Nanobody side chains at a helical site on pullulanase

A phenylalanine stands out on one helix of the target, a pullulanase from Bacillales, of which this sequence may be a single domain. The same helix offers small alanines and acidic side chains, and the site extends to an acidic loop and the N-terminus. The binder is a nanobody. Every structure and binding effect here is a computer prediction rather than a measurement.

Target sequence: MIKITEFTVEKINDPFGILTGDRYEYMLELDVPEDDELYTETGVSVKVIFRVEDGNRGIVKYDLMDKATSQPMDFELEDDEYAAIESFCLSNLPEEA

Starting nanobody: QVQLVESGGGLVQAGDSLRVSCAGSGFTSRILFLGWFRQAPGKEREFVASILATDDTKYADSVRGRFTISRDNAESMMYLQMNSLKPEDTAVYYCAATSLIVRNRELPENYEYWGQGTQVTVSS

Predicted structure:
């Protein structure tokens, strides 16, 4: 069982209007149990690009990274893990509107 | 502390509909998975349905098409609408919640918080 222990979120600026909808960059810090295949001694972070536009909200991309080195981890989230992270991002959007 | 309270259980006839509700309070972190489980006498607690803030839903095969899970964030409520009830649906229904990222939302051991349960009895 994996716990999100800290996070940051920032709205991605698009001053030239190139992107459709709003984009947010999340950095999630995970507490992964030692018996989990995702476990690292230094910790795991997840960078998520999250899109919000009319009727279409979701993860654009994510990167699992070793917290100490910021090197990508060669893992993919399972369906329920992906759904949980997507739900977390939707629920924690900044109150700008 | 965190509390989940179910209500709306009762005795109904086969083919009837019933809606059970779950009221949540006392959460200090955001809940990632909300769900309904049920337990019949002498059996293990089994998954019924789950819903996330994204309205992502999942149903056990035995209830798909008959049961509908929903939520109301404004009132911190979760609902399970049960249609076309069968005697096999007789059980204590529990709401459950977790703030954890889990690999399988269908496993009861992955849920941190549980209600006390509400009895649903379907007579033939």
């Amino acid at each position: 069982m994996i716990k999100i222990t800290e996070f940051t979120v920032e709205k991605i600026n698009d001053p030239f209007g190139i992107l459709t909808g709003d984009r947010y960059e999340y950095m999630l810090e995970l507490d992964v149990p030692e018996d989990d295949e995702l476990y690292t001694e230094t910790g795991v972070s997840v960078k998520v690009i999250f899109r919000v536009e009319d009727g279409n909200r979701g993860i654009v991309k994510y990167d699992l990274m070793d917290k100490a080195t910021s090197q990508p981890m060669d893992f993919e989230l399972e369906d329920d893990e992906y759904a949980a992270i997507e739900s977390f991002c939707l629920s924690n959007l900044p109150e700008e509107a | 502390q965190v509390q989940l309270v179910e209500s709306g259980g009762g005795l109904v006839q086969a083919g009837d509909s019933l809606r059970v509700s779950c009221a949540g309070s006392g959460f200090t972190s955001r809940i990632l998975f909300l769900g309904w489980f049920r337990q019949a006498p002498g059996k293990e607690r089994e998954f019924v349905a789950s819903i996330l803030a994204t309205d992502d839903t999942k149903y056990a095969d035995s209830v798909r098409g008959r049961f509908t899970i929903s939520r109301d964030n404004a009132e911190s409520m979760m609902y399970l609408q049960m249609n076309s009830l069968k005697p096999e649906d007789t059980a204590v229904y529990y709401c459950a919640a977790t703030s954890l990222i889990v690999r399988n939302r269908e496993l009861p051991e992955n849920y941190e918080y549980w209600g006390q349960g509400t009895q649903v009895t379907v007579s033939s």

Numbering is sequential along each chain and follows no antibody scheme. Each mutant carries one swap in the nanobody and is compared with the reference, the best design so far.

With R103K, in CDR3, the modelled interface improves greatly. The arginine forms salt bridges with target D36, E37, E78 and E81. Lysine keeps those to D36 and E81 and still rests against E78 and E81. Its compact charged tip may fit this acidic cluster better, although the contacts alone do not explain so large a gain. This mutant becomes the reference.

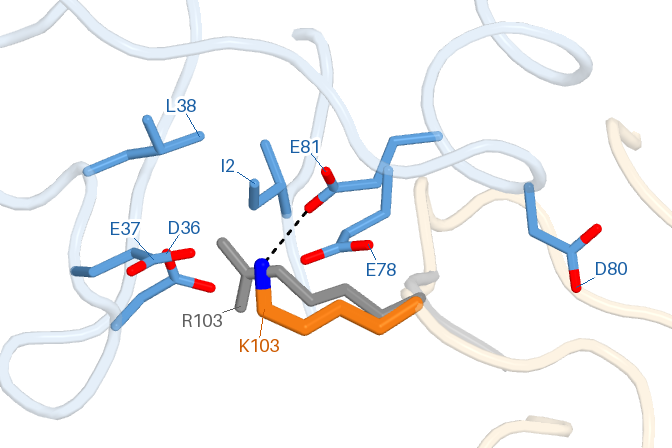
R103K near target D36, E37, E78 and E81, with the old side chain gray, the new one orange and target residues blue. Dashes in these pictures mark polar contacts in a single prediction; some don't hold up in repeat predictions, and the text doesn't count them.

The CDR2 swap L52W makes the modelled interface deteriorate sharply. Leucine lies against A83 and S87 on the target helix, whereas the tryptophan mutant cannot be placed reliably. The double ring is probably too bulky to sit so close to the helix.

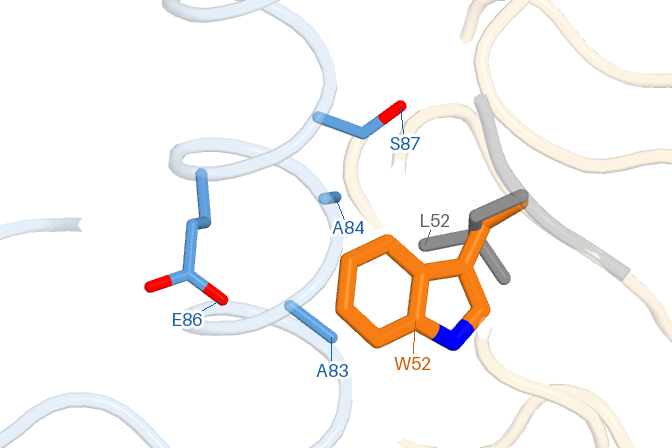
L52W laid onto the earlier pose, beside target A83, A84, E86 and S87.

V102R, in CDR3, brings a large deterioration. In the reference, the valine's backbone hydrogen-bonds to the backbone of target E81; with arginine, the binding pose is uncertain. Valine branches next to the main chain and may help hold the loop in shape.

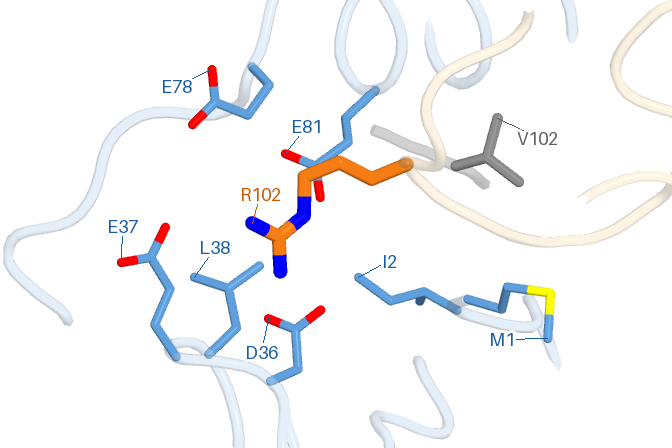
V102R overlaid on the earlier pose, with target M1, I2, D36, E37 and E81.

Under L52D the modelled interface deteriorates severely. Leucine's contact with target A83 and S87 gives way to no dependable arrangement. Burying a carboxylate there is likely costly, and together with tryptophan this suggests a need for a medium-sized nonpolar side chain.

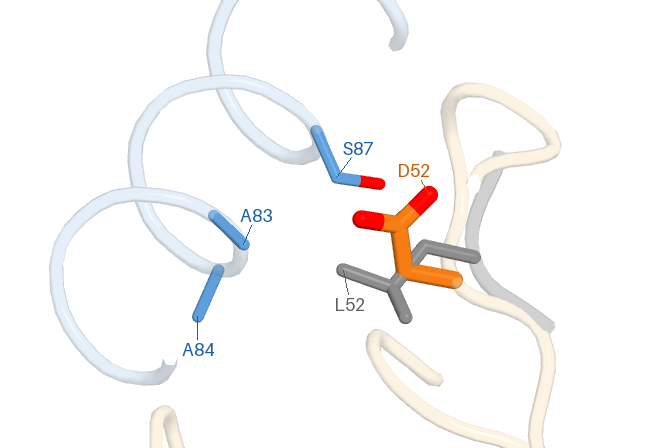
L52D on the earlier pose, next to target A83, A84 and S87.

R105K, in CDR3, causes a steep deterioration. The arginine meets target D80 through packing, a salt bridge and a backbone hydrogen bond, while the lysine mutant has no clear pose. Charge is conserved, so arginine's reach or its flat guanidinium group seems to matter here.

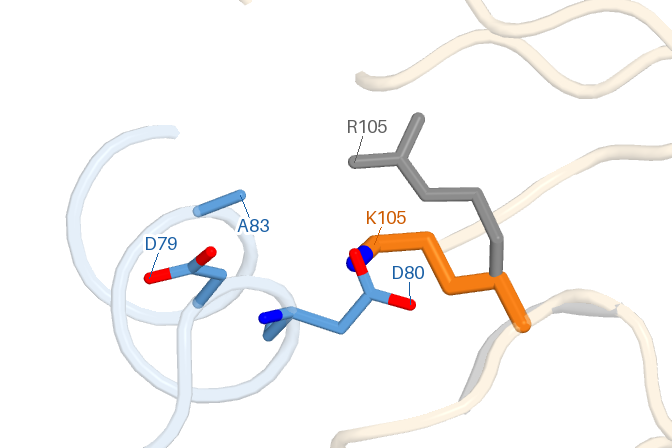
R105K superimposed on the earlier pose, with target D79, D80 and A83.

The modelled interface deteriorates greatly with V102W. The backbone bond to target E81 can no longer be assessed, because the prediction does not settle on a complex. A large hydrophobic ring is apparently no substitute for compact valine.

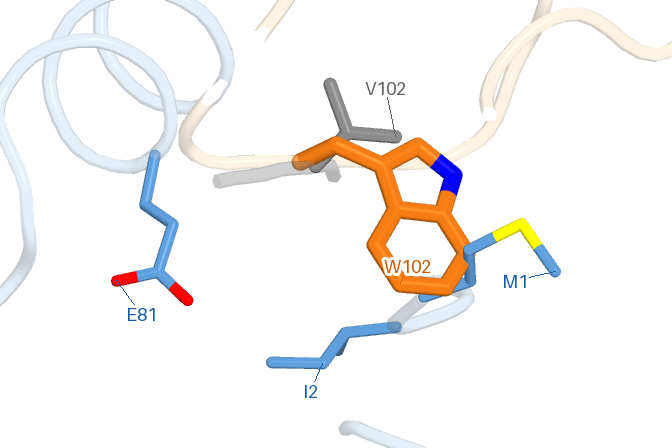
V102W laid onto the earlier pose, near target M1, I2 and E81.

K58Y, in CDR2, produces a major deterioration. Lysine forms a salt bridge with target D80 in the reference, and the tyrosine mutant lacks a trustworthy pose. The swap both removes a charge and adds a ring, so either could be responsible.

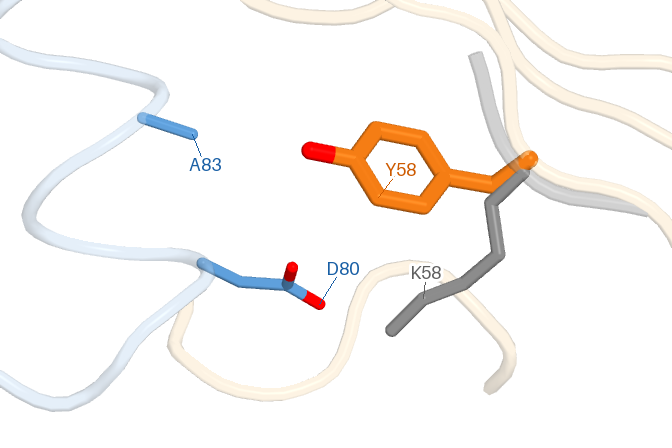
K58Y on the earlier pose, beside target D80 and A83.

With I101L, in CDR3, the modelled interface deteriorates sharply. Isoleucine nestles among target I2, I4, E81, A84 and I85, and its backbone bonds to that of I2. Leucine keeps the bond and much of the packing, but trades I4 and A84 for target L30; binder T54 also loses target E86. Since the two residues are isomers, this hydrophobic pocket appears sensitive to where the side chain branches.

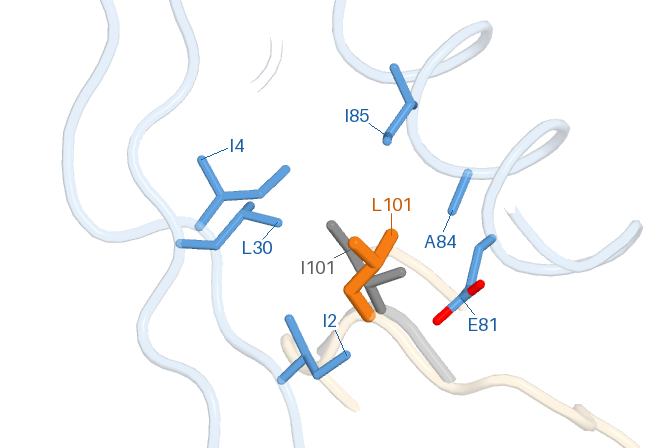
I101L among target I2, I4, L30, E81, A84 and I85.

V102K leads to a severe deterioration. In place of the valine's backbone bond to target E81, there is no reliable binding geometry. Arginine, tryptophan and lysine are all larger than valine and lack its beta branch, which points to size or loop shape as the constraint.

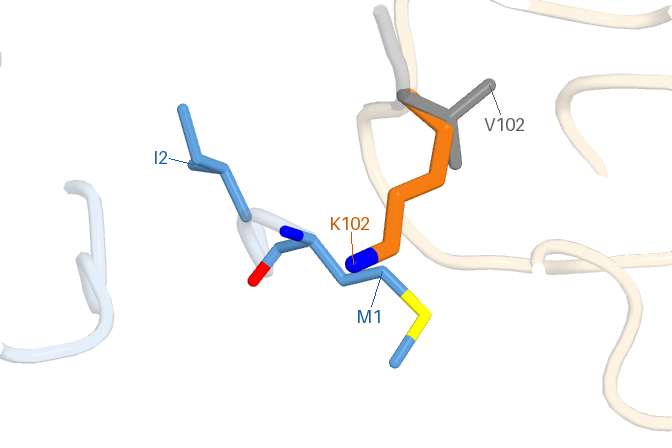
V102K overlaid on the earlier pose, with target M1 and I2.

After D56Y, in CDR2, the modelled interface deteriorates heavily. Aspartate only grazes target A83. Tyrosine finds no lasting partner, and binder T54 loses its contact with target E86. These small changes do not readily account for the size of the effect.

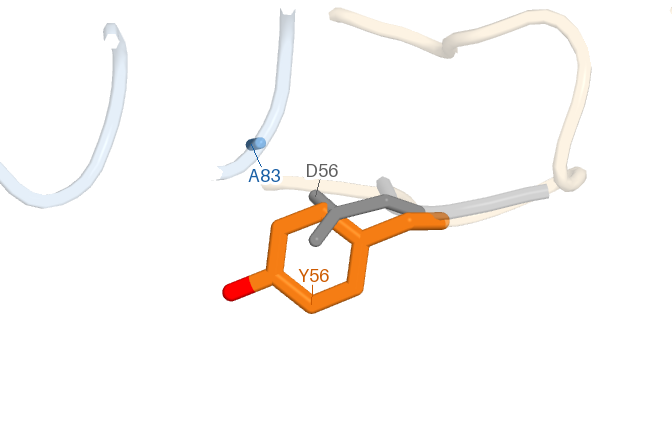
D56Y beside target A83.

T54E, also in CDR2, makes the modelled interface deteriorate. Threonine sits against target E86, S87 and L90, whereas glutamate holds no stable contact. Binder R30 gains a hydrogen bond to target S91, but binder L32 leaves target A84 and F88, and binder A53 loses its backbone bond to target S87. The longer side chain may unsettle this part of the interface, perhaps with added repulsion from E86.

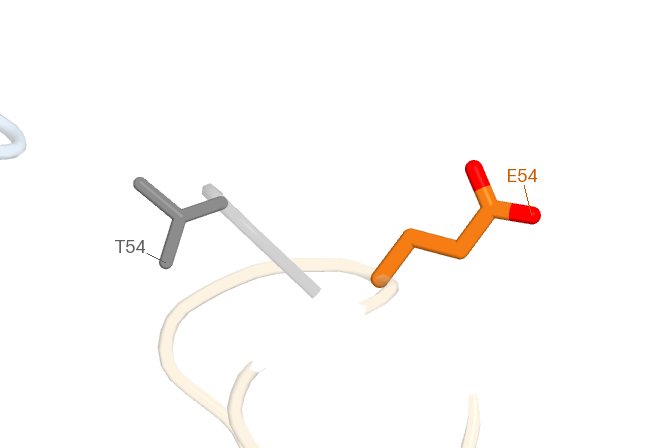
T54E, with the old binder laid onto the new pose and no target residue near enough to draw.

L100S, in CDR3, leaves the modelled interface about as good as before. Leucine lies against target M1 and K3; serine still touches M1 and hydrogen-bonds to K3. Binder S99 gains a hydrogen bond to that lysine, while binder E112 forms a salt bridge with it and contacts target M1. Polar contacts may offset the smaller nonpolar surface. The reference keeps leucine.

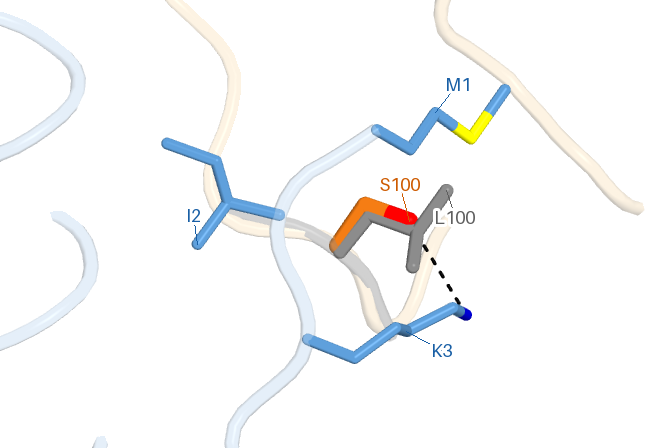
L100S with target M1, I2 and K3.

With L32I, in CDR1, the modelled interface improves. Both side chains contact target A84 and the helix phenylalanine, F88, so no new partner explains the gain. Isoleucine may simply fit this nonpolar patch more closely. The swap joins R103K in the reference.

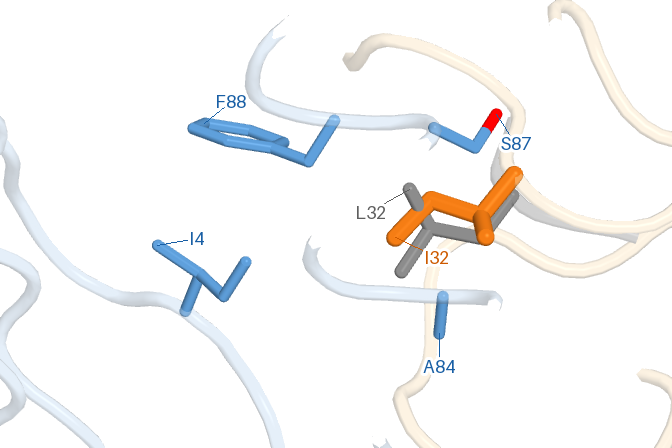
L32I near target I4, A84, S87 and F88.

At the neighbouring position, F33L brings a large deterioration. Phenylalanine covers target D80 and A84, while the leucine mutant cannot be positioned with confidence. The broad, flat ring probably supplies a surface that leucine cannot match.

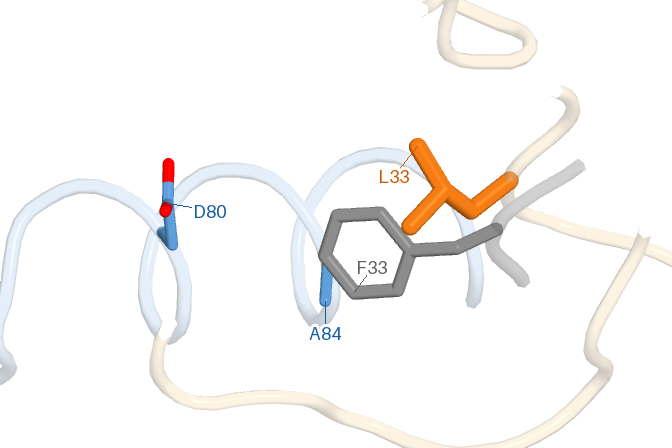
F33L beside target D80 and A84.

The modelled interface deteriorates steeply with T54Q. In the current reference, threonine contacts target E86, S87 and L90 and has a backbone hydrogen bond to target R57. Glutamine keeps none of these. Binder I32, A53 and I101 also lose target F88, S87 and I85, respectively, although binder V102 gains target M1. As neutral glutamine and charged glutamate both do harm, length or lost branching is a likelier common cause than charge.

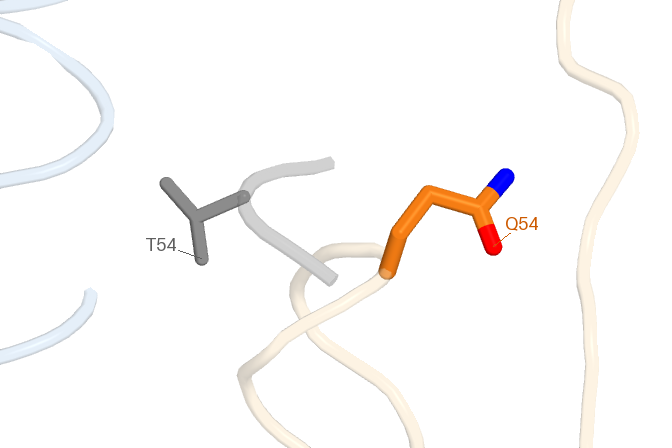
T54Q, with the old binder overlaid on the new pose and no target residue within drawing range.

R30T, in CDR1, improves the modelled interface. The arginine by now only brushes target N92, whereas threonine hydrogen-bonds to it and leans on target F88. Its hydroxyl and methyl groups seem well matched to an amide beside an aromatic ring. The salt bridge from binder K58 to target D80 disappears, suggesting that losing it was not the whole problem with K58Y. The reference takes up this swap.

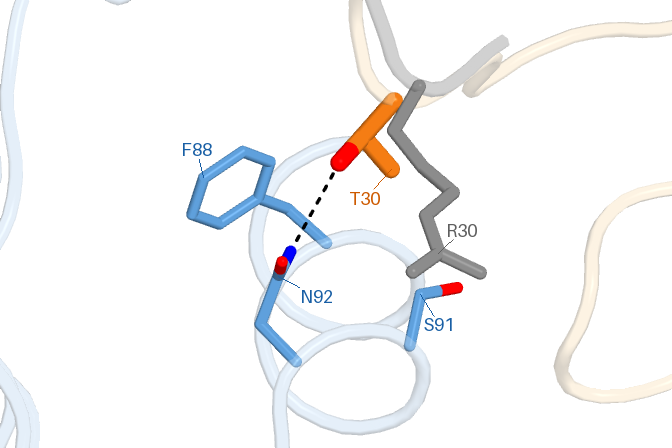
R30T with target F88, S91 and N92.

With L100M the modelled interface holds roughly level. Methionine touches target M1 and K3 just as leucine does, and binder V102 picks up a contact with M1. This position by the target's N-terminus appears tolerant, and the swap is not carried forward.

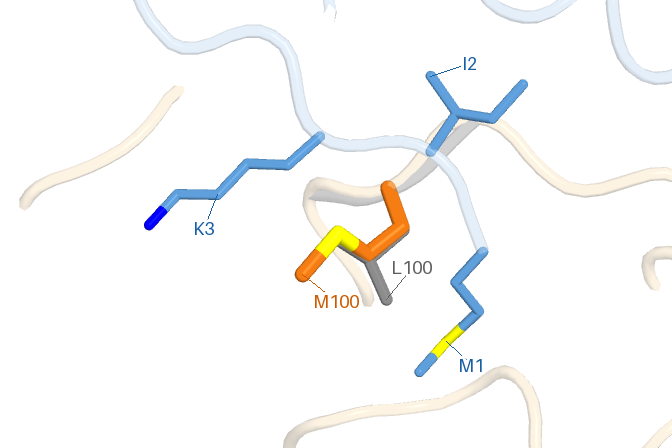
L100M near target M1, I2 and K3.

The best design overall combines R30T, L32I and R103K. Its modelled interface is greatly improved over the start and is predicted with confidence.

Final nanobody: QVQLVESGGGLVQAGDSLRVSCAGSGFTSTIIFLGWFRQAPGKEREFVASILATDDTKYADSVRGRFTISRDNAESMMYLQMNSLKPEDTAVYYCAATSLIVKNRELPENYEYWGQGTQVTVSS

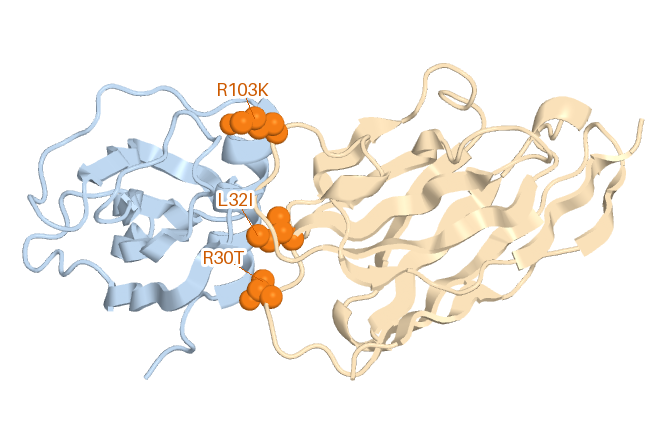
The whole final complex, with the target pale blue, the binder pale orange and the side chains changed by R30T, L32I and R103K as orange spheres.

Against this target, the predictions favor closely fitted side chains along the helix. In CDR1, that means a small hydrogen-bonding threonine at 30 for target F88 and N92, isoleucine at 32 for A84 and F88, and an aromatic ring at 33 over D80 and A84. In CDR2, they favor leucine at 52 and threonine at 54, flanking the backbone bond from binder A53 to target S87. In CDR3, they favor isoleucine at 101 in the hydrophobic pocket, compact valine at 102, and a particular cation at each acidic patch: lysine at 103 for target D36 and E81, and arginine at 105 for target D80.

Binder position 100 accepts serine or methionine with little predicted change. The predictions argue against bulk or negative charge at 52, longer side chains at 54 and 102, and tyrosine at 56 or 58. They also warn against assuming that a conservative swap is harmless, since I101L and R105K are both expected to weaken binding greatly.